# Designing an antibody Fv against a TfoX N-terminal domain-containing protein

The target is a TfoX N-terminal domain-containing protein from Actinomycetes.

Target sequence: MLQSPGLKTSGAFYAFATGNDLVVKLPAARVVQLIEAGTGRPCAPRPGRPMRQWVRLTPADAELCLAYLAEAREFVTGLATR

Starting Fv, numbered sequentially along each chain: VH: QVQLQQSDAELVKPGASVKISCKASGYIYPVDYTHWAKQKPEQGLEWIGYIVDKKRGKKYNEKFKGKATLTADKSSSTAYMQLNSLTSEDSAVYFCKREDSSHWGQGTTLTVSS VL: DIQMTQSPASLSVSVGETVTITCRASENIDENLAWYQQKQGKSPQLLVYAADYLADGVPSRFSGSGSGTQYSLKINSLQSEDFGSYYCQHTYNGVRTFGGGTRLEIK

Predicted starting complex, target first:
């Protein structure tokens, strides 16, 4: 495992910290919603190939950061039970 | 889809205060930004600030500090903007926008007249 | 604070022409830029987000471009329903600063 400091639930990554940003895994519709609102940016580890269920966020404060982490953890946990 | 409904137009006297509401309906996420903007007649849009949480998650455009106070009621999914010490310069349409809505609210017209 | 300079302030053009509206940010905003259309008496409606993503339902004659501090909205083959006001808005770091606006008038 290369990156190291990701957060996992049920063996799957749901979040990473990078610089001042929080990268989280969310439903594709939620990702589009956050990018459309200007809160998030596309997460594209390769140019031209944005990940549909990952979004890069710069939350305004710790409470918002924890809320996005909880959202992502819940989403990824739900995928594991499918 | 989250929909936003703002409170009705207000006609108030100089020196008074007013509180404009922005109610979200439909599916909403537990924490989100609510932004506010001002538009004077025939003029451009000015960002006022945002609120996430009534106590911690606020930010104001410096121009509106002391003029506007943002609050939120999580249980009713409603954000509020109070405008104090009203003058004719505060006469405008005020819009709200949540991060989980594709659309701004319909606007609340404030008229401050002597 | 990041300032947004939008130009032109107004423009009078004919149906079928191509229009370009520009915005300059005083600092790099990393493509955190939206374009809004506003008809008189209505709330602003999103056209473009993240510099070059077209919002749902917006005609393909609209397109956004740019990076860094320089951004543009292009309208190809202008239609009569496209008249109104246009605003850029940066969305960087939780702030939402509008440009001064462009009034687009049909000759």
């Amino acid at each position: 495992m290369l990156q190291s400091p990701g957060l996992k639930t049920s063996g799957a990554f749901y979040a990473f910290a990078t610089g001042n940003d929080l990268v989280v895994k969310l439903p594709a519709a939620r990702v589009v919603q956050l990018i459309e609102a200007g809160t998030g940016r596309p997460c594209a580890p390769r140019p031209g190939r944005p990940m549909r269920q990952w979004v890069r966020l710069t939350p305004a404060d710790a409470e918002l950061c924890l809320a996005y982490l909880a959202e992502a953890r819940e989403f990824v946990t739900g995928l594991a039970t499918r | 889809q989250v929909q936003l409904q703002q409170s009705d137009a207000e006609l108030v006297k100089p020196g008074a205060s007013v509180k404009i509401s922005c109610k979200a309906s439909g599916y909403i996420y537990p924490v989100d930004y609510t932004h506010w903007a001002k538009q004077k007649p025939e003029q451009g849009l000015e960002w006022i600030g945002y609120i996430v949480d009534k106590k911690r998650g606020k930010k104001y455009n410096e121009k509106f500090k002391g003029k506007a106070t943002l609050t939120a009621d999580k249980s009713s999914s409603t954000a509020y903007m109070q405008l104090n010490s009203l003058t004719s310069e505060d006469s405008a349409v005020y819009f709200c926008k949540r991060e989980d809505s594709s659309h701004w609210g319909q606007g609340t017209t404030l008229t401050v007249s002597s | 604070d990041i300032q947004m300079t939008q130009s032109p302030a107004s423009l009078s053009v004919s149906v079928g022409e191509t229009v370009t509206i520009t915005c300059r940010a005083s600092e790099n905003i990393d493509e955190n830029l939206a374009w809004y259309q506003q008809k008189q008496g209505k709330s602003p409606q999103l056209l473009v987000y993240a510099a070059d993503y077209l919002a749902d339902g917006v005609p393909s004659r609209f397109s956004g471009s740019g990076s860094g501090t320089q951004y543009s909205l292009k309208i190809n083959s202008l239609q009569s329903e496209d008249f109104g006001s246009y605003y850029c808005q940066h969305t960087y770091n939780g702030v939402r600063t509008f440009g001064g606006g462009t009034r687009l008038e049909i000759k």

All structures and binding changes described here are predictions from a computational model, not experimental observations.

## 1. Heavy-chain Y50A

What does heavy-chain Y50A do in CDR-H2?

It is predicted to weaken binding greatly, so the starting design remains the baseline. Tyr50 only grazes target Ala60, yet the alanine candidate has no reliable binding pose. So faint a contact does not explain the loss, although the ring may support nearby loops.

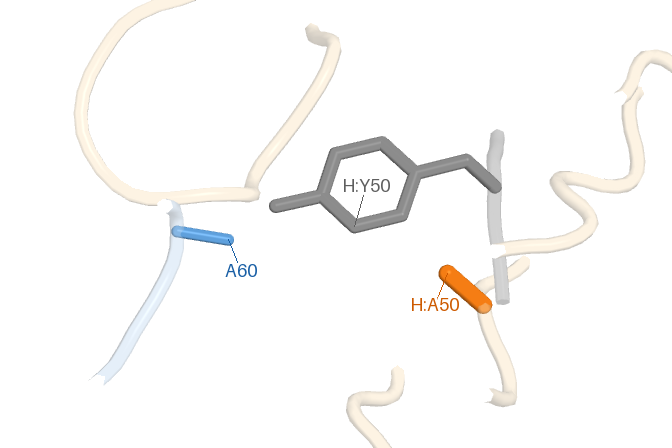
Heavy-chain Y50A beside target Ala60, with the old side chain gray, the new one orange and the target blue. Here and below, any dashes link polar atoms that lie close in one sampled model; the text goes by what most predictions agree on, which may be fewer bonds.

## 2. Heavy-chain D53Y

How does heavy-chain D53Y, in the same loop, fare?

The calculation strongly disfavors it, and it is dropped. Asp53 has no consistent contact with the target, but with a bulky, neutral ring there the Fv cannot be placed with confidence. The contacts leave this unexplained.

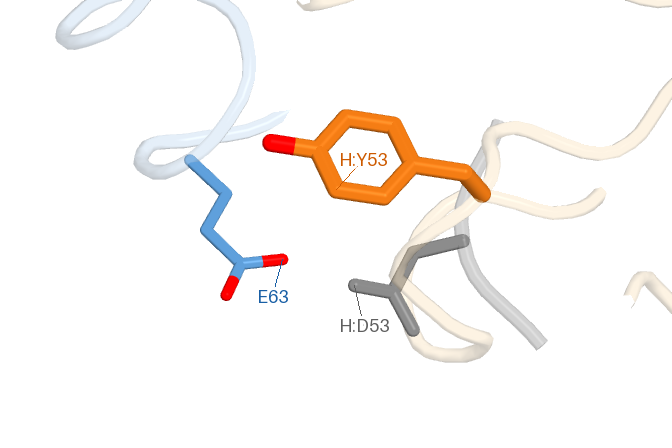
Heavy-chain D53Y overlaid on the baseline pose, near target Glu63.

## 3. Heavy-chain V31I/G57Y/E99T

What happens when V31I/G57Y/E99T alters all three heavy-chain CDRs?

The combination is computed to be highly unfavorable and is not kept. In the baseline, Val31 rests on target Ala67, Gly57 brushes target Asp61, and Glu99 lies against target Ala37 and Thr39, hydrogen bonding to the latter. The candidate's pose is uncertain, and this comparison cannot single out one swap.

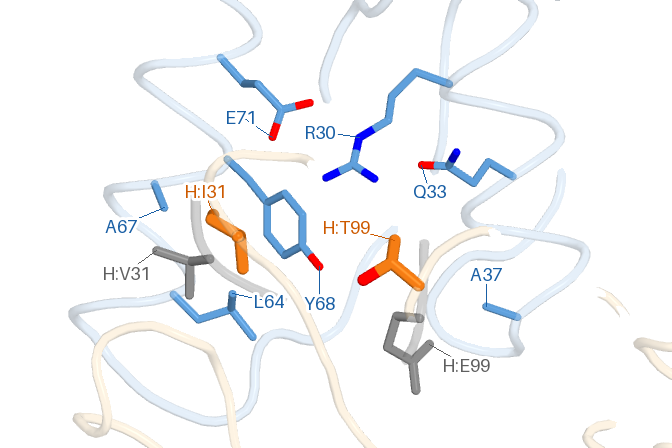
Heavy-chain V31I/E99T overlaid on the baseline pose, with target Arg30, Ala37, Ala67 and Tyr68 among the residues shown.

## 4. Heavy-chain G57Y

What does heavy-chain G57Y do alone?

It is expected to reduce affinity sharply, so the baseline stands. Gly57 in CDR-H2 scarcely meets target Asp61, and tyrosine leaves no dependable pose. The site may lack room for a ring or need glycine's flexibility. This swap could by itself account for candidate 3.

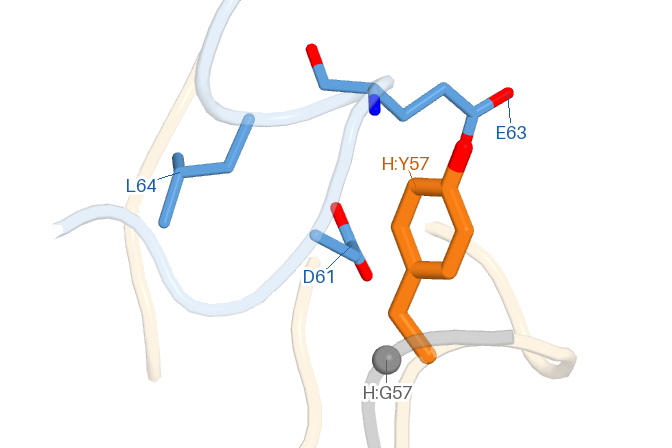
Heavy-chain G57Y overlaid on the baseline pose, near target Asp61, Glu63 and Leu64.

## 5. Light-chain N32Y

What follows from light-chain N32Y in CDR-L1?

It is predicted to strengthen binding and becomes the baseline. Asn32 sits against target Arg41 alone, whereas tyrosine spans target Asp21, Gly40, Arg41 and Thr58 and hydrogen bonds to the backbone of target Arg56. A broad ring with a polar tip plausibly suits this polar surface.

Elsewhere, heavy-chain Lys97 replaces light-chain Arg96 in bonding to the backbone of target Ala37. Heavy-chain Glu99 trades its packing against target Ala37 for a backbone hydrogen bond to target Thr39, and heavy-chain Asp100 gains a salt bridge with target Arg30.

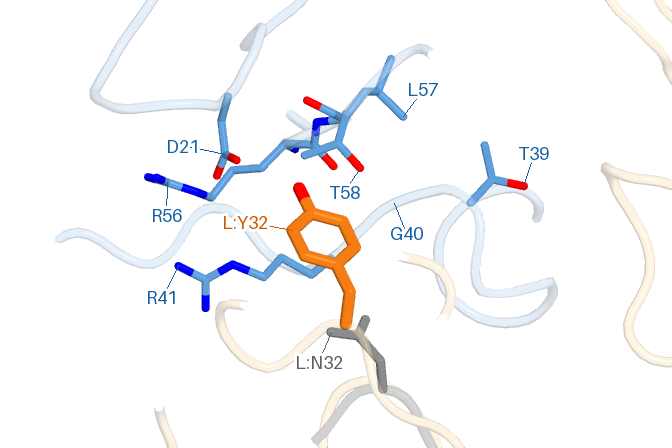
Light-chain N32Y with target Asp21, Gly40, Arg41, Arg56 and Thr58.

## 6. Heavy-chain Y29F/Y33D with light-chain N93D

How does heavy-chain Y29F/Y33D fare alongside light-chain N93D?

The set is strongly disfavored by the calculation and is discarded. In the baseline's CDR-H1, Tyr29 lies on target Arg30 and Gln33, and Tyr33 on target Leu64. The backbone of light-chain Asn93 hydrogen bonds to target Thr58. With two new acids and one ring fewer, no trustworthy pose emerges, and the swaps' separate effects are unresolved.

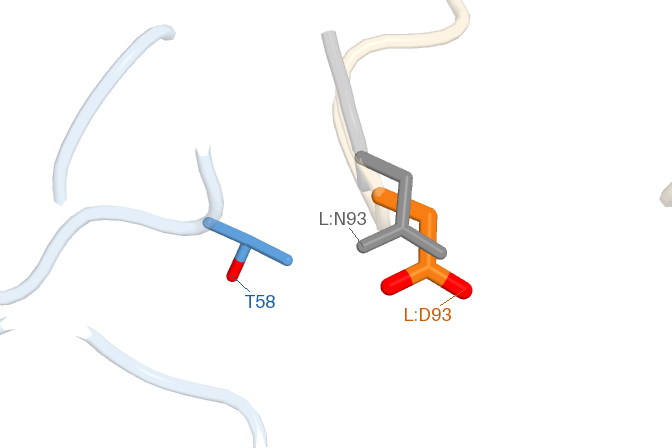
Light-chain N93D beside target Thr58.

## 7. Heavy-chain V31L

Does heavy-chain V31L in CDR-H1 make a difference?

Predicted binding is about the same, so valine stays. Leucine keeps valine's contacts with target Ala67 and Tyr68, and its backbone hydrogen bonds to target Arg30. Other heavy-chain residues gain packing against target Ala37, Leu64 and Tyr68, but the heavy-chain polar contacts acquired in candidate 5 disappear. These changes may cancel.

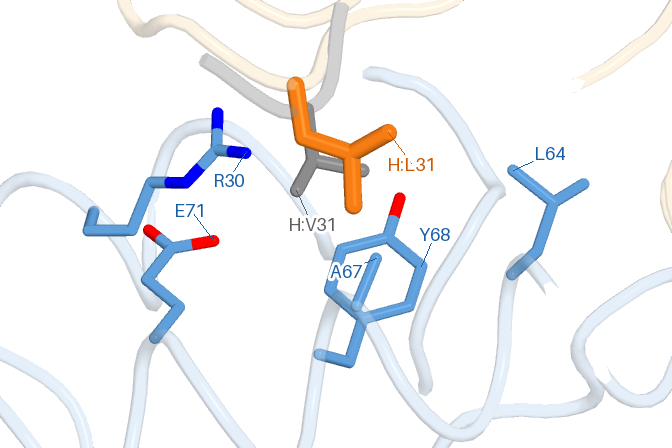
Heavy-chain V31L with target Arg30, Leu64, Ala67, Tyr68 and Glu71.

## 8. Light-chain N93D

What does light-chain N93D in CDR-L3 do by itself?

Expected affinity is essentially unchanged, and the swap is not adopted. Asparagine's backbone hydrogen bond to target Thr58 gives way to glancing contacts with target Thr58, Pro59 and Ala60, while the heavy chain again exchanges polar contacts for packing. Candidate 6's loss therefore probably involves its heavy-chain swaps.

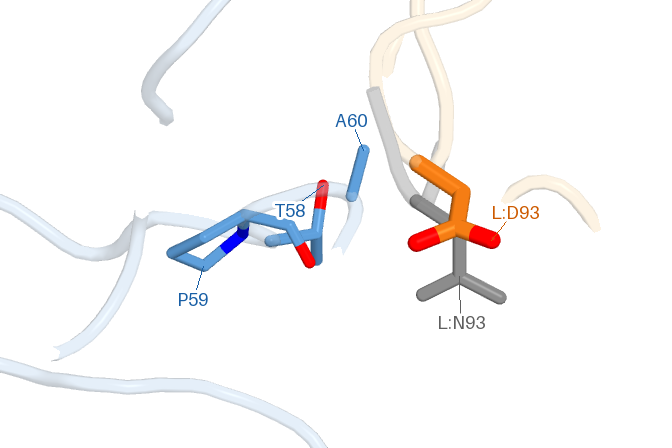
Light-chain N93D with target Thr58, Pro59 and Ala60.

## 9. Light-chain R96H

How does light-chain R96H, also in CDR-L3, compare?

It is computed to be unfavorable, so arginine stays. Arg96 hydrogen bonds to target Thr39 in this baseline, while histidine makes no lasting target contact. The shorter side chain probably cannot deliver a hydrogen-bond donor to that loop.

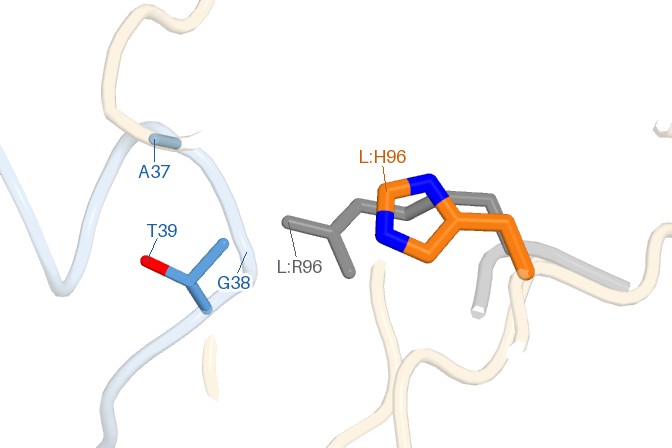
Light-chain R96H with target Ala37, Gly38 and Thr39.

## 10. Light-chain Y49W

What is the effect of the light-chain framework swap Y49W?

It is predicted to weaken binding and is left out. Tryptophan retains tyrosine's packing against target Ile35 and Glu36 and adds target Pro42. The heavy chain loses candidate 5's polar contacts but gains others, including a salt bridge from its Asp32 to target Arg30. Similar rearrangements accompany neutral swaps, so the contacts offer no clear cause, though the larger ring may fit less comfortably.

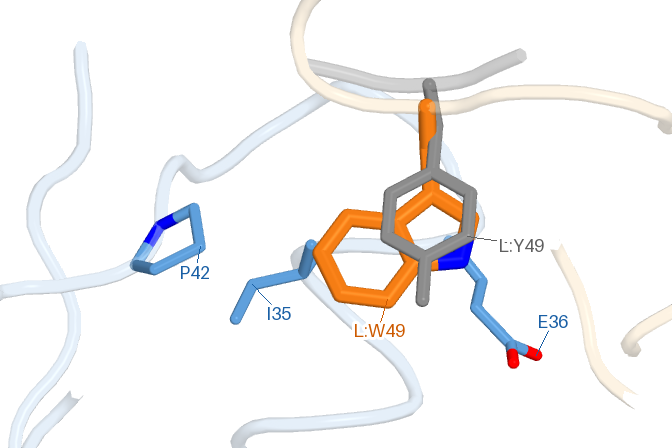
Light-chain Y49W with target Ile35, Glu36 and Pro42.

## 11. Heavy-chain V31I

What does heavy-chain V31I do on its own?

It is expected to enhance affinity and joins the baseline. Isoleucine keeps the contacts with target Ala67 and Tyr68, reaches target Glu71, and hydrogen bonds through its backbone to target Arg30. Leucine makes that bond too, so isoleucine's shape is the likelier advantage: it adds a carbon while preserving valine's branching next to the backbone.

Candidate 5's heavy-chain polar contacts are lost. Heavy-chain Val52 and Glu99 regain packing against target Leu64 and Ala37, respectively, and light-chain Arg96 again bonds to the backbone of target Ala37.

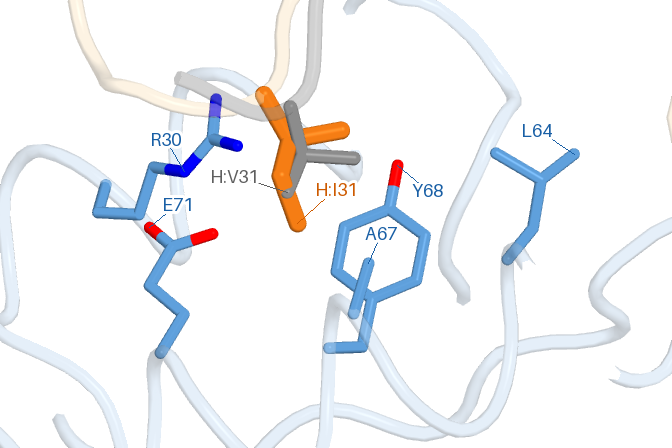
Heavy-chain V31I with target Arg30, Leu64, Ala67, Tyr68 and Glu71.

## 12. Heavy-chain E99T

How does heavy-chain E99T in CDR-H3 fare as a single swap?

The calculation disfavors it, and the baseline is unchanged. Glu99 presses against target Ala37 and Thr39 and hydrogen bonds to target Thr39 and Tyr68. The shorter threonine merely skims the surface. In this baseline, the cost probably comes from depriving those two target residues of their partner.

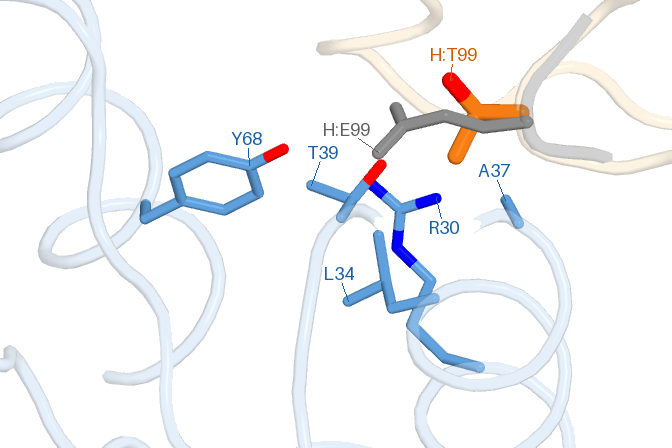
Heavy-chain E99T with target Arg30, Leu34, Ala37, Thr39 and Tyr68.

## 13. Heavy-chain D100Y

What about heavy-chain D100Y, one position along?

It is computed to be roughly neutral and is not carried forward. Asp100 rests against target Gln33, whereas tyrosine lies along target Arg30 and hydrogen bonds to it. Heavy-chain Glu99 meanwhile loses its packing against target Ala37, which may offset the new contact.

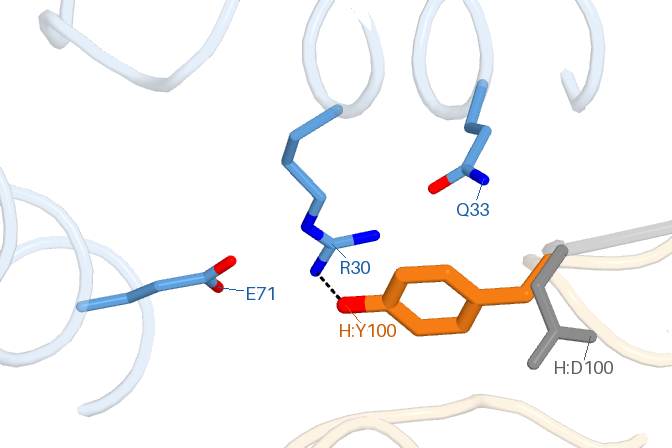
Heavy-chain D100Y with target Arg30, Gln33 and Glu71.

## 14. Heavy-chain Y33E

What happens when heavy-chain Y33E replaces a CDR-H1 ring with an acid?

The swap is favored by the calculation and enters the baseline. Tyr33 sits against target Leu64 and Tyr68. Glutamate keeps the first contact and turns the second into a hydrogen bond. Its methylene groups plausibly suit the leucine while its carboxylate accepts a bond from the tyrosine hydroxyl. The aspartate in candidate 6 may be too short for this, but that swap is not isolated.

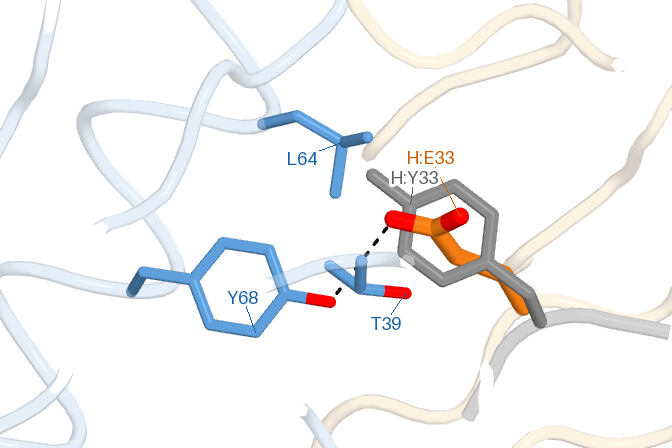
Heavy-chain Y33E with target Thr39, Leu64 and Tyr68.

## 15. Heavy-chain E99T/D100S with light-chain N93F

What results from combining heavy-chain E99T/D100S with light-chain N93F?

Together they are predicted to strengthen binding, and all three pass into the baseline. Heavy-chain Thr99 keeps only glutamate's packing against target Ala37. Heavy-chain Ser100 hydrogen bonds through its backbone to target Gln33, which aspartate only brushes in the preceding baseline. Light-chain Phe93 preserves the backbone bond to target Thr58 and adds packing against target Asn20 and Thr58.

Heavy-chain Glu33 now bonds to target Thr39 as well as Tyr68. It appears to take over the role of heavy-chain Glu99, which could explain why E99T is tolerated here but not in candidate 12. No single swap can be credited with the gain.

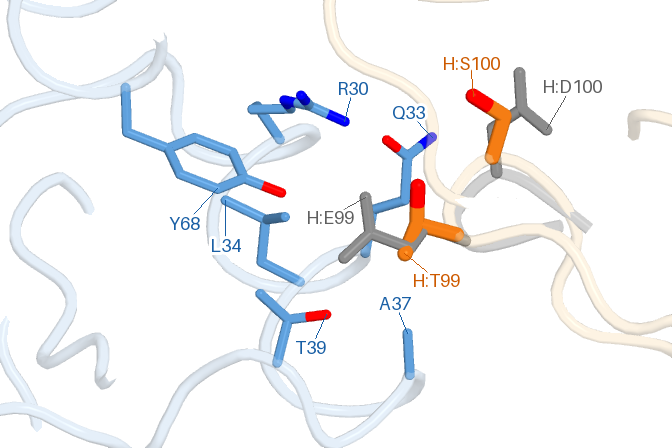
Heavy-chain E99T/D100S with target Arg30, Gln33, Leu34, Ala37, Thr39 and Tyr68.

## 16. Heavy-chain Y50L with light-chain Y32D/Y92W

How does replacing three tyrosines, through heavy-chain Y50L and light-chain Y32D/Y92W, turn out?

It is expected to reduce affinity greatly, and none of the swaps is kept. Heavy-chain Leu50 loses tyrosine's hold on target Ala60 and Leu64. Light-chain Asp32 forms a salt bridge with target Arg41 but gives up packing across target Gly40, Arg41 and Thr58. Light-chain Trp92 only grazes target Arg41, whereas tyrosine hydrogen bonds to target Asn20 and rests on target Thr58.

Light-chain Glu31 also loses its salt bridge to target Arg41, and some packing against target Glu36 and Ala37 disappears. One relocated salt bridge seems poor compensation, though the blame cannot be divided among the swaps.

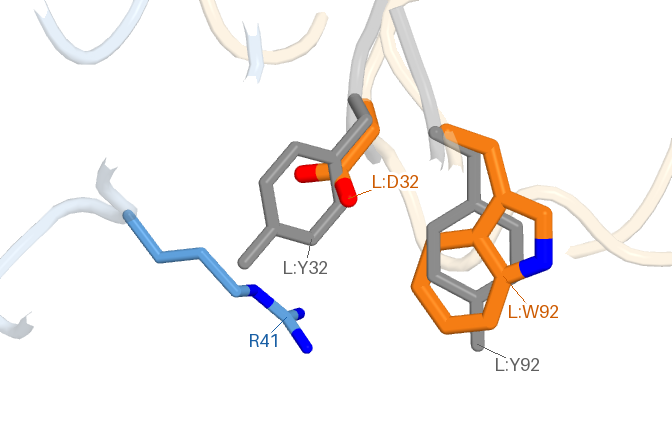
Light-chain Y32D/Y92W near target Arg41, with the baseline binder overlaid on the candidate's pose.

## 17. Light-chain Y49M

What does light-chain Y49M do in the framework?

It leaves predicted binding about level, so tyrosine is retained. Methionine covers the same target residues, Ile35 and Glu36, and heavy-chain Ser102 gains a hydrogen bond to target Glu36. Taken with the tryptophan result, this suggests that fit matters more here than aromatic character.

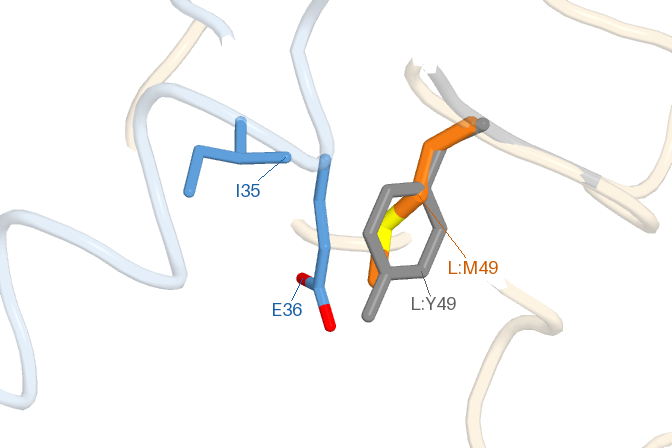
Light-chain Y49M with target Ile35 and Glu36.

## The resulting design

Candidate 15 is the best overall and is predicted to bind far more strongly than the starting Fv, with a confidently modelled interface. It carries heavy-chain V31I/Y33E/E99T/D100S and light-chain N32Y/N93F.

Final sequence: VH: QVQLQQSDAELVKPGASVKISCKASGYIYPIDETHWAKQKPEQGLEWIGYIVDKKRGKKYNEKFKGKATLTADKSSSTAYMQLNSLTSEDSAVYFCKRTSSSHWGQGTTLTVSS VL: DIQMTQSPASLSVSVGETVTITCRASENIDEYLAWYQQKQGKSPQLLVYAADYLADGVPSRFSGSGSGTQYSLKINSLQSEDFGSYYCQHTYFGVRTFGGGTRLEIK

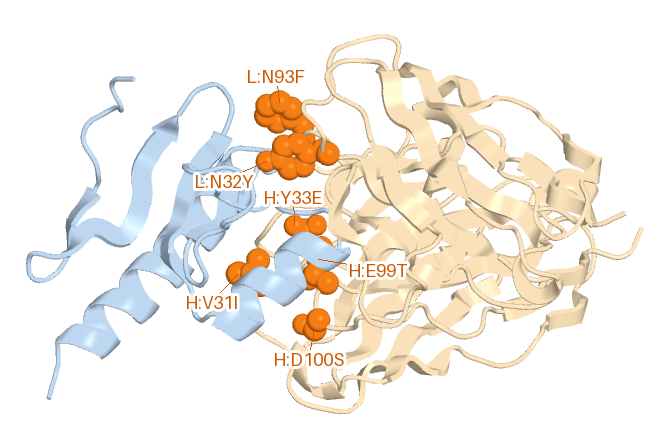
The whole final complex, with the target pale blue, the binder pale orange and the side chains that differ from the start as orange spheres.

## What this target wants from a binder

Against the target's helices, the predictions favor isoleucine at heavy-chain 31, over target Ala67 and Tyr68, and glutamate at heavy-chain 33, within reach of target Thr39 and Tyr68. Small polar residues at heavy-chain 99 and 100 are favored as a set with light-chain Phe93, once that glutamate is present.

Along the target's loops, they favor light-chain Tyr32 across target Gly40, Arg41 and Thr58, and the long donor side chain of light-chain Arg96 at target Thr39. The best model also places light-chain Tyr92 and Phe93 at target Asn20 and Thr58, and pairs light-chain Asp30 and Glu31 with target Arg41. Tyrosine or methionine serves at light-chain 49.

The predictions argue against tyrosine at heavy-chain 53 or 57, tryptophan at light-chain 49, trimming heavy-chain Tyr50 to alanine, and removing heavy-chain Glu99 without another residue to take over its hydrogen bonds.